# Fitting a minibinder to a Deinococcus NERD domain protein

The surface this binder covers is a short helix on the target, together with the loop that follows it and the edges of nearby strands and loops. It mixes aromatic side chains with charged ones. The target is a NERD domain-containing protein from Deinococcus, and the 72-residue minibinder meets it with its first and third helices.

Target sequence: MTFFKRLFKPKPVEPELDDPDDTEQEDTPPQPRPIPKGVGDILGEMPDEWLIRENVTIERMSVDYIAVSPYGVFCIFEPAKRGKVTATPRGLYVNGDKIEPLPTDVTGVLKPLRKYLGVPLEPIMVFRDSEIMGSEVGALKIFSPERLKTYLTFKVEYLHSDTELREVLKRINVLLEEAKKWRY

Starting binder: SPDFSPEELAWHLAMLREFLRRMKEVAKAVGNKPEFLETIRKLEKAIEEERVLEGFRIVQEFNRQLREWKAQ

Here is the predicted structure of the unmutated complex.
């Protein structure tokens, strides 16, 4: 079983389309296109000006997706928890349990990441298949996948220069290269 | 909009208000051109009247105006 297979086949990093059927297309019933179900699907549908980086780590803390675009730089978190999500001024709750720390807390990933990237960051946490009450906790937006799609689709364009966006991408790429050293 | 629950309506209106704030900041940064200010006023009215779908169309119009301005 092999150590090489695990190294060269990262489990969630390569987006593999979850085909419900492995059968050839000719036998597939006529189906509507699947609607987006999670963050990866939504970001994959964005226009080419949206540049996506996955699993970015800084100071041993992680961001599931960073989306770099003329509309801003978005830090997106997709926790596995599902159920009844409640966003209040007191905090974020899933099924009655308080979720902490948040990425926007003083000990969270947003502070060092904003300092490192040198631009404003928009933090968003997305819950799949959940009933969501409220829409934010402080600066952290709390969305369903459908609300994420609406928000990103209609976001008003920022006046970021191309140079700023390229520098942000360069710095993100440095973090991704450093993470590879940790894995090996 | 007649298709939204009260909770969905509130969410969409909150998003339109955030986009309005952004539009005002961007318009100011590019000199408050009359066409940008007119589009902002239309969005303010759509939000006041809770006309969500029209509000999003107005945001799209603003982005189109801004892209044309950048292309000059």
């Amino acid at each position: 079983m092999t150590f090489f297979k695990r190294l060269f086949k990262p489990k969630p990093v390569e987006p593999e389309l979850d085909d419900p059927d492995d059968t050839e297309q000719e036998d597939t019933p006529p189906q509507p296109r699947p609607i987006p179900k999670g963050v990866g699907d939504i970001l994959g549908e964005m226009p080419d000006e949206w540049l996506i980086r996955e699993n970015v780590t800084i100071e041993r803390m992680s961001v599931d997706y960073i989306a770099v675009s003329p509309y801003g730089v978005f830090c997106i978190f997709e926790p596995a928890k599902r159920g009844k999500v409640t966003a209040t001024p007191r905090g974020l709750y899933v099924n009655g349990d308080k979720i902490e720390p948040l990425p926007t807390d003083v000990t969270g990933v947003l502070k060092p990441l904003r300092k490192y990237l040198g631009v404003p960051l928009e933090p968003i946490m997305v819950f799949r298949d959940s009933e969501i009450m409220g829409s934010e906790v402080g600066a952290l937006k709390i969305f369903s996948p459908e609300r994420l799609k609406t928000y990103l689709t209609f976001k008003v364009e920022y006046l970021h220069s191309d140079t700023e966006l390229r520098e942000v991408l360069k710095r993100i790429n440095v973090l991704l290269e450093e993470a590879k050293k940790w894995r090996y | 909009s007649p298709d939204f629950s009260p909770e969905e309506l509130a969410w969409h209106l909150a998003m339109l208000r955030e986009f309005l704030r952004r539009m005002k900041e961007v318009a100011k940064a590019v000199g408050n051109k009359p066409e940008f200010l007119e589009t902002i006023r239309k969005l303010e009215k759509a939000i006041e009247e809770e006309r969500v779908l029209e509000g999003f169309r107005i945001v799209q119009e603003f982005n189109r105006q801004l892209r044309e301005w950048k292309a000059q």

All structures here are computed, so every effect on binding is a prediction rather than a measurement. Each variant is built on and compared with the parent sequence, meaning the best design up to that point. Mutations are always in the binder.

## Helix 1 along the target's helix

Does R21→E weaken or strengthen predicted binding? Neither; it holds about steady. Position 21 on helix 1 makes no lasting contact with the target as arginine or glutamate, which probably explains why the charge reversal matters so little. The starting design remains the parent sequence.

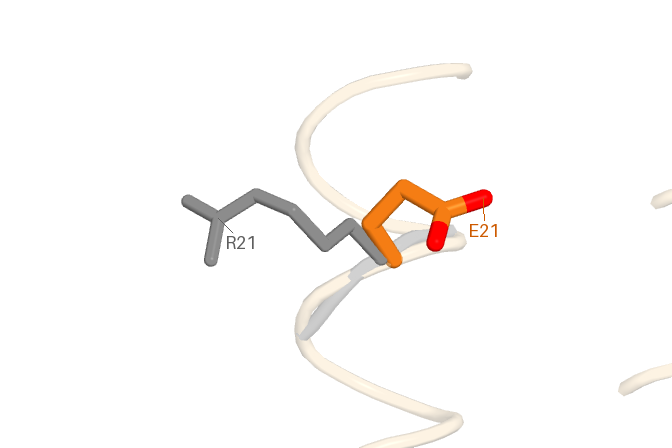
R21→E, with no target residue near enough to draw; close-ups show old side chains in gray, new ones in orange and target residues in blue. Here and below, any dashes link polar atoms that lie close in one sampled model; some don't hold up in repeat predictions, and the text doesn't count them.

Does E7→A + F62→L make the binder less effective in the model? Yes, far less. Alanine cannot keep E7's salt bridge to the target's R147, and on helix 3, leucine loses F62's contact with the target's V156. The binder shifts, and its E18 lets go of target K141 and Y151. Either mutation could be responsible.

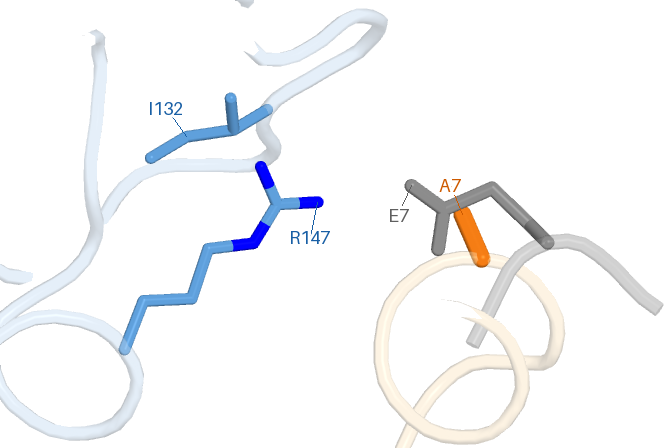
E7→A beside target I132 and R147.

Is W11→Q predicted to raise, lower or preserve binding? It lowers it sharply. The tryptophan lies against the target's F143, R147 and T150, whereas glutamine holds only R147, with a hydrogen bond. The binder moves, and its E7 and E8 lose their salt bridges to that arginine. The broad ring seems to steady this end of helix 1.

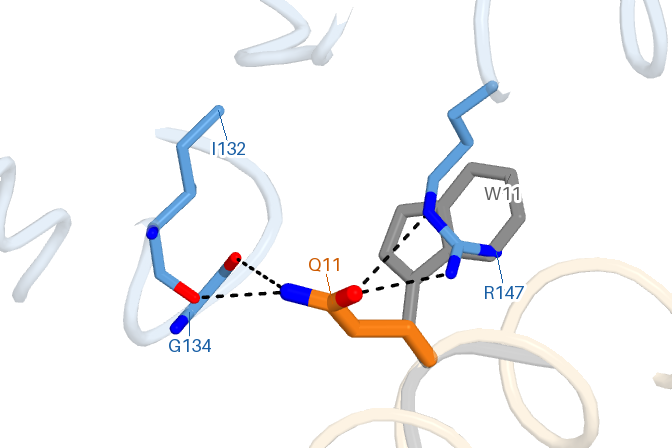
W11→Q with target I132, G134 and R147, the old binder overlaid on the new pose.

Would you keep the F19→V variant or drop it? Drop it; predicted binding suffers badly. F19 nestles among the target's Y151, F154, K155 and V156. Valine reaches only F154, and the binder docks differently. Valine is still hydrophobic, but apparently too short to fill this space.

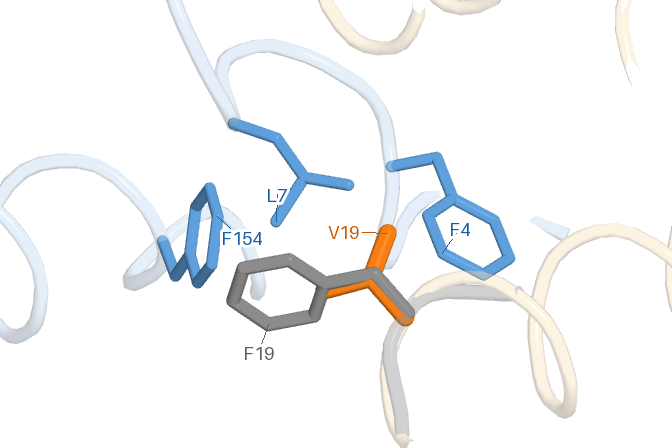
F19→V with target F4, L7 and F154, the old binder overlaid on the new pose.

Does E18→H + K70→L weaken or strengthen modelled binding? It weakens it greatly. Despite sitting near the target's acidic E122, binder E18 forms a salt bridge with target K141 and a hydrogen bond with Y151, and histidine keeps neither. On helix 3, leucine trades K70's salt bridge to target E157 for contact with L159. Binder E7's bridge also goes, so the damage is hard to assign.

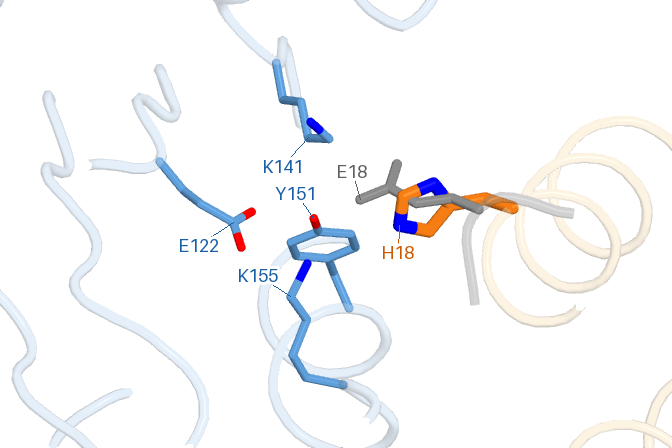
E18→H among target E122, K141, Y151 and K155.

Is the binder expected to be less effective with E7→Q + F19→Y? Yes, much less. Neutral glutamine gives up the salt bridge to target R147 and rests against M133. Tyrosine touches the target's F154 and hydrogen-bonds to its backbone, but loses phenylalanine's other three neighbours. Further off, binder R67 parts from target E49 and Y71.

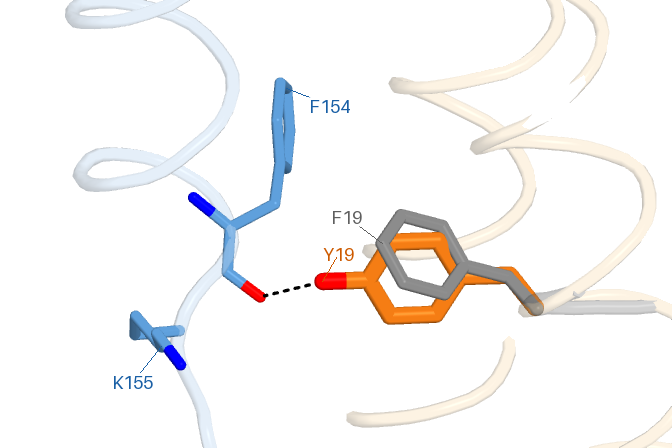
F19→Y with target F154 and K155, the old binder overlaid on the new pose.

Does F19→Y alone raise, lower or preserve predicted binding? It lowers it, though less severely. Tyrosine keeps target F154, K155 and V156, but swaps packing against Y151 for a hydrogen bond to its backbone. This site seems to prefer a wholly nonpolar ring. The milder loss also suggests that E7→Q adds harm in the previous variant.

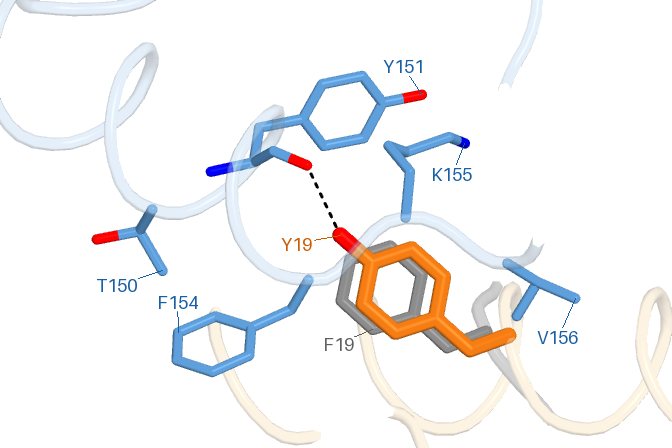
F19→Y among target T150, Y151, F154, K155 and V156.

## The middle of the interface, around target Y151 and V156

Would you keep or drop R22→Q + K33→P? Keep it; predicted binding improves. R22 touches the target's V156 and Y158 but puts a positive charge near K155. Glutamine removes that charge, lies against K155 and V156, and hydrogen-bonds to Y151 and the V156 backbone, while binder E18 loses its own bond to Y151.

Relief of repulsion is a plausible reason. Position 33 sits in a loop with no steady target contact, but proline could stiffen that loop, so the credit stays with the pair. This variant becomes the parent sequence.

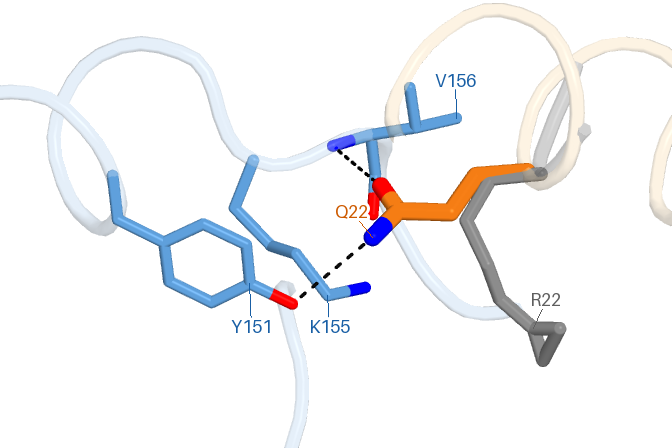
R22→Q with target Y151, K155 and V156, the old binder overlaid on the new pose.

Is M15→Y + L53→F predicted to weaken or strengthen binding? It weakens it substantially. M15 lies against the target's F143 and Y151, while tyrosine meets T150 and Y151. On helix 3, L53 only grazes target L7, but phenylalanine meets target L17, D18 and D19. The binder adopts a different pose, perhaps because one or both rings fit the old one poorly.

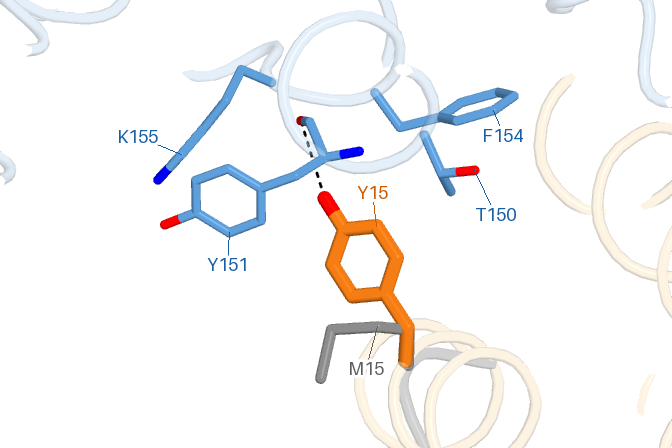
M15→Y with target T150, Y151, F154 and K155, the old binder overlaid on the new pose.

Does M15→W + F19→Q leave the binder less effective in the model? Yes, by a wide margin. The variant has no reliable placement on the target, so its contacts cannot be read. A bulky ring where methionine meets target F143 and Y151 could be at fault, as could a polar amide where phenylalanine meets Y151, F154 and K155.

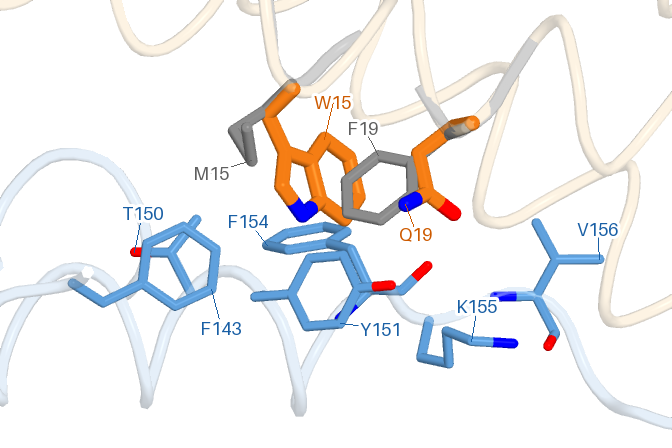
M15→W + F19→Q overlaid on the parent's pose, with target F143, T150, Y151, F154, K155 and V156.

Does Q22→V raise, lower or preserve computed binding? It lowers it steeply, and again the docking is too uncertain to interpret. Valine's side chain cannot make glutamine's hydrogen bonds to target Y151 and the V156 backbone. It is also shorter and less suited to a helix than glutamine or arginine, which may contribute.

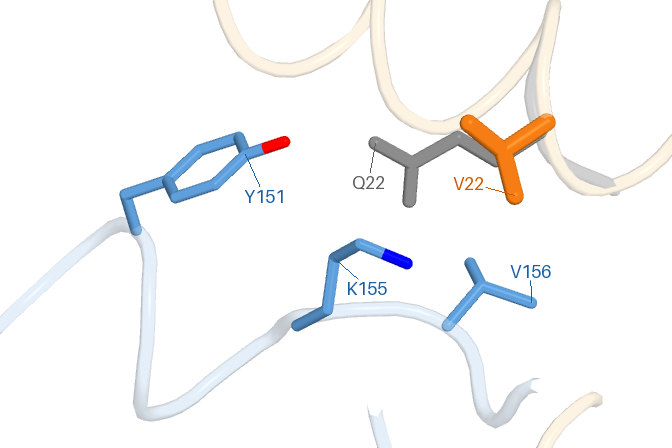
Q22→V overlaid on the parent's pose, with target Y151, K155 and V156.

## Helix 3 and the target's F154 to E157

Should M15→I + N63→W be kept or dropped? Drop it; modelled binding falls a long way. N63 hydrogen-bonds to the target backbone at K155 and E157. Tryptophan bonds to the F154 backbone instead and leans on V156 and E157. The binder shifts, with I15 moving onto target R147 and T150, and W11 leaving F143 and T150. This variant alone cannot separate the two mutations.

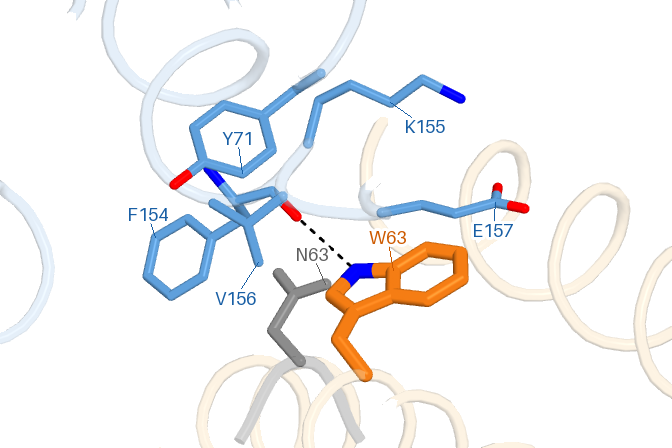
N63→W with target Y71, F154, K155, V156 and E157.

Does V52→L + N63→Y weaken or strengthen predicted binding? It weakens it heavily. Position 52 has no steady target contact with either side chain. Tyrosine at 63 touches target V156 but loses both backbone hydrogen bonds, and the binder sits in a different pose. Both variants with a ring at 63 fare poorly, suggesting that a small amide fits this stretch of backbone better, though each carries a second mutation.

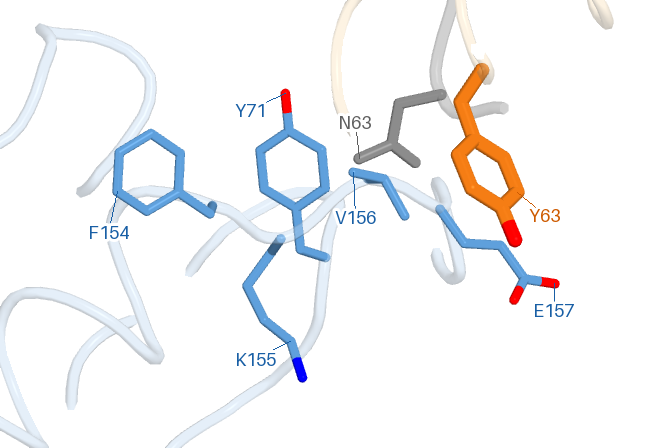
N63→Y with target Y71, F154, K155, V156 and E157.

Does F56→Y make the binder less effective in the model? No, more effective. Both rings rest on the target's T150 and F154, and no new hydrogen bond appears, so the contacts do not explain the gain. The same added hydroxyl that is unfavourable at 19 is favourable here. Y56 joins the parent sequence.

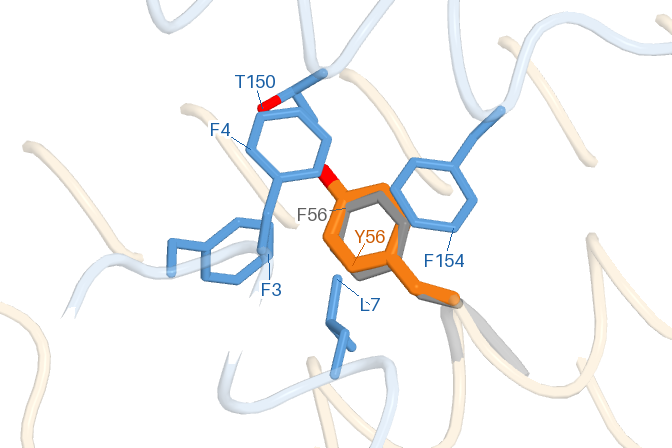
F56→Y with target F3, F4, L7, T150 and F154.

## Both helices, from target F143 to L159

Is M15→L + L66→A expected to raise, lower or preserve binding? It lowers it. Leucine at 15 keeps target Y151 but loses F143. On helix 3, alanine gives up L66's contact with target E157 and only brushes L159. The binder shifts, and its Q22 trades the V156 backbone bond for one to target K155. Lost bulk at 66 may matter, but neither mutation is isolated.

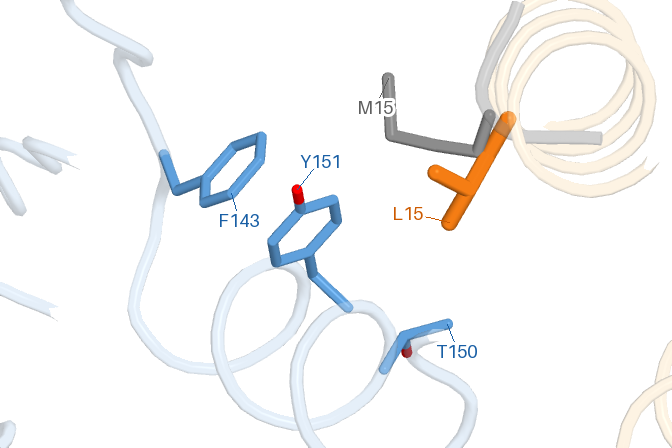
M15→L with target F143, T150 and Y151.

Would you keep F19→Y + M23→R or drop it? Drop it; predicted binding suffers. Tyrosine bonds to the target's Y151 backbone and loses contact with K155. Arginine keeps M23's contact with target V156 and adds a bond to the F154 backbone, while the binder shifts. These extra hydrogen bonds bring no net benefit, in line with the earlier result for F19→Y alone.

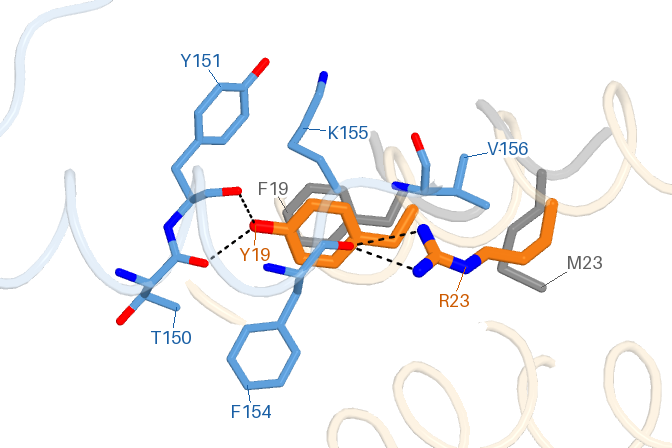
F19→Y + M23→R with target T150, Y151, F154, K155 and V156.

Does D3→N + M15→I weaken or strengthen modelled binding? It strengthens it. Position 3, in a loop, has no steady target contact before or after. Isoleucine keeps target Y151 and releases F143. Binder E18 regains its links to target K141 and Y151, although it again sits near E122 and binder Q22 loses its bond to the V156 backbone.

Isoleucine may help seat helix 1, but removing the charge at position 3 could also count. The result suggests that position 15 can do without F143, and points to N63→W as the likelier problem in the earlier isoleucine variant. Both mutations enter the parent sequence.

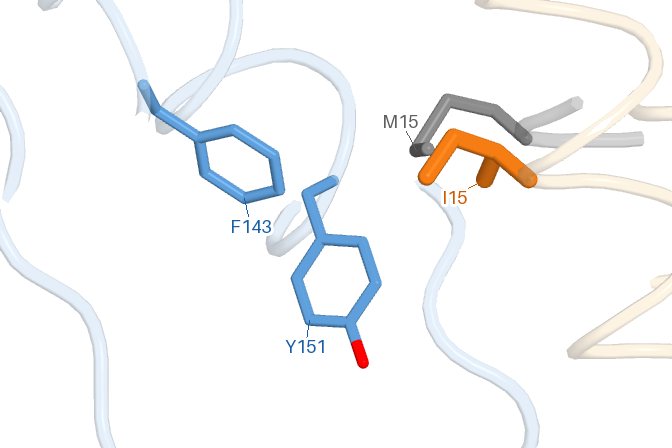
M15→I with target F143 and Y151.

Is the binder predicted to be less effective with E7→K + E8→A? Yes, far less, and its position on the target becomes uncertain. In the parent sequence, E7 forms a salt bridge with target R147 and E8 only skims it. The variant removes both acids and adds a positive charge, which probably turns attraction into repulsion.

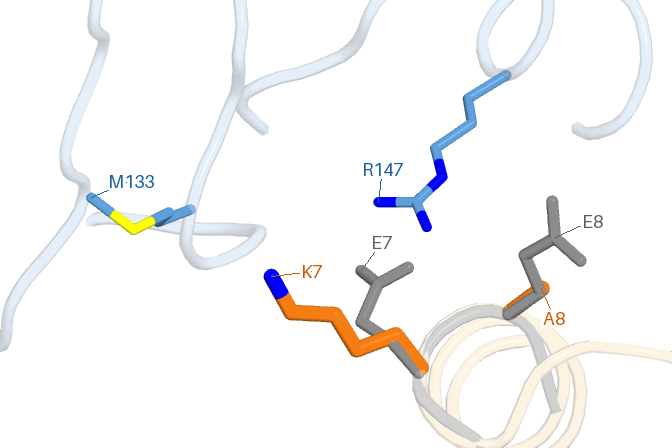
E7→K + E8→A overlaid on the parent's pose, with target M133 and R147.

## What this surface asks of a binder

The best design overall carries D3→N + M15→I + R22→Q + K33→P + F56→Y. It is predicted to bind far better than the starting design, with a confidently modelled interface.

Final binder: SPNFSPEELAWHLAILREFLRQMKEVAKAVGNPPEFLETIRKLEKAIEEERVLEGYRIVQEFNRQLREWKAQ

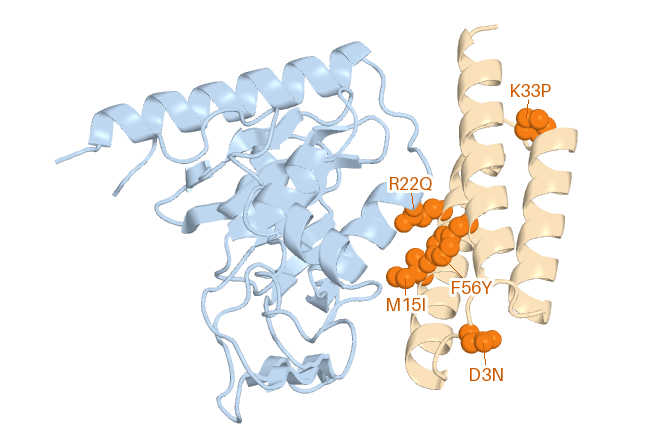
The final complex, with the target in pale blue, the binder in pale orange and side chains that differ from the start as orange spheres.

The predictions favor an aromatic core. Binder W11 covers target F143, R147 and T150, F19 fills the space among Y151, F154, K155 and V156, and Y56 rests on T150 and F154. Single mutations support all three choices. Isoleucine suits position 15 against target Y151, though that evidence comes from a pair. Binder M23, V59 and F62 surround target V156, while V26, V30 and L66 meet L159.

Around that core, the predictions favor complementary charges: binder E7 for target R147, E18 for K141, R67 for E49 and E157, and K70 for E157. Neutral amides suit the target's loop, with binder Q22 hydrogen-bonding to K155 and N63 to the backbone at K155 and E157.

The models argue against smaller side chains at 11 and 19, a hydroxyl at 19 and valine at 22. With less certainty, because these mutations come in pairs, they also argue against rings at 15 or 63 and against losing the acid at 7 or 18.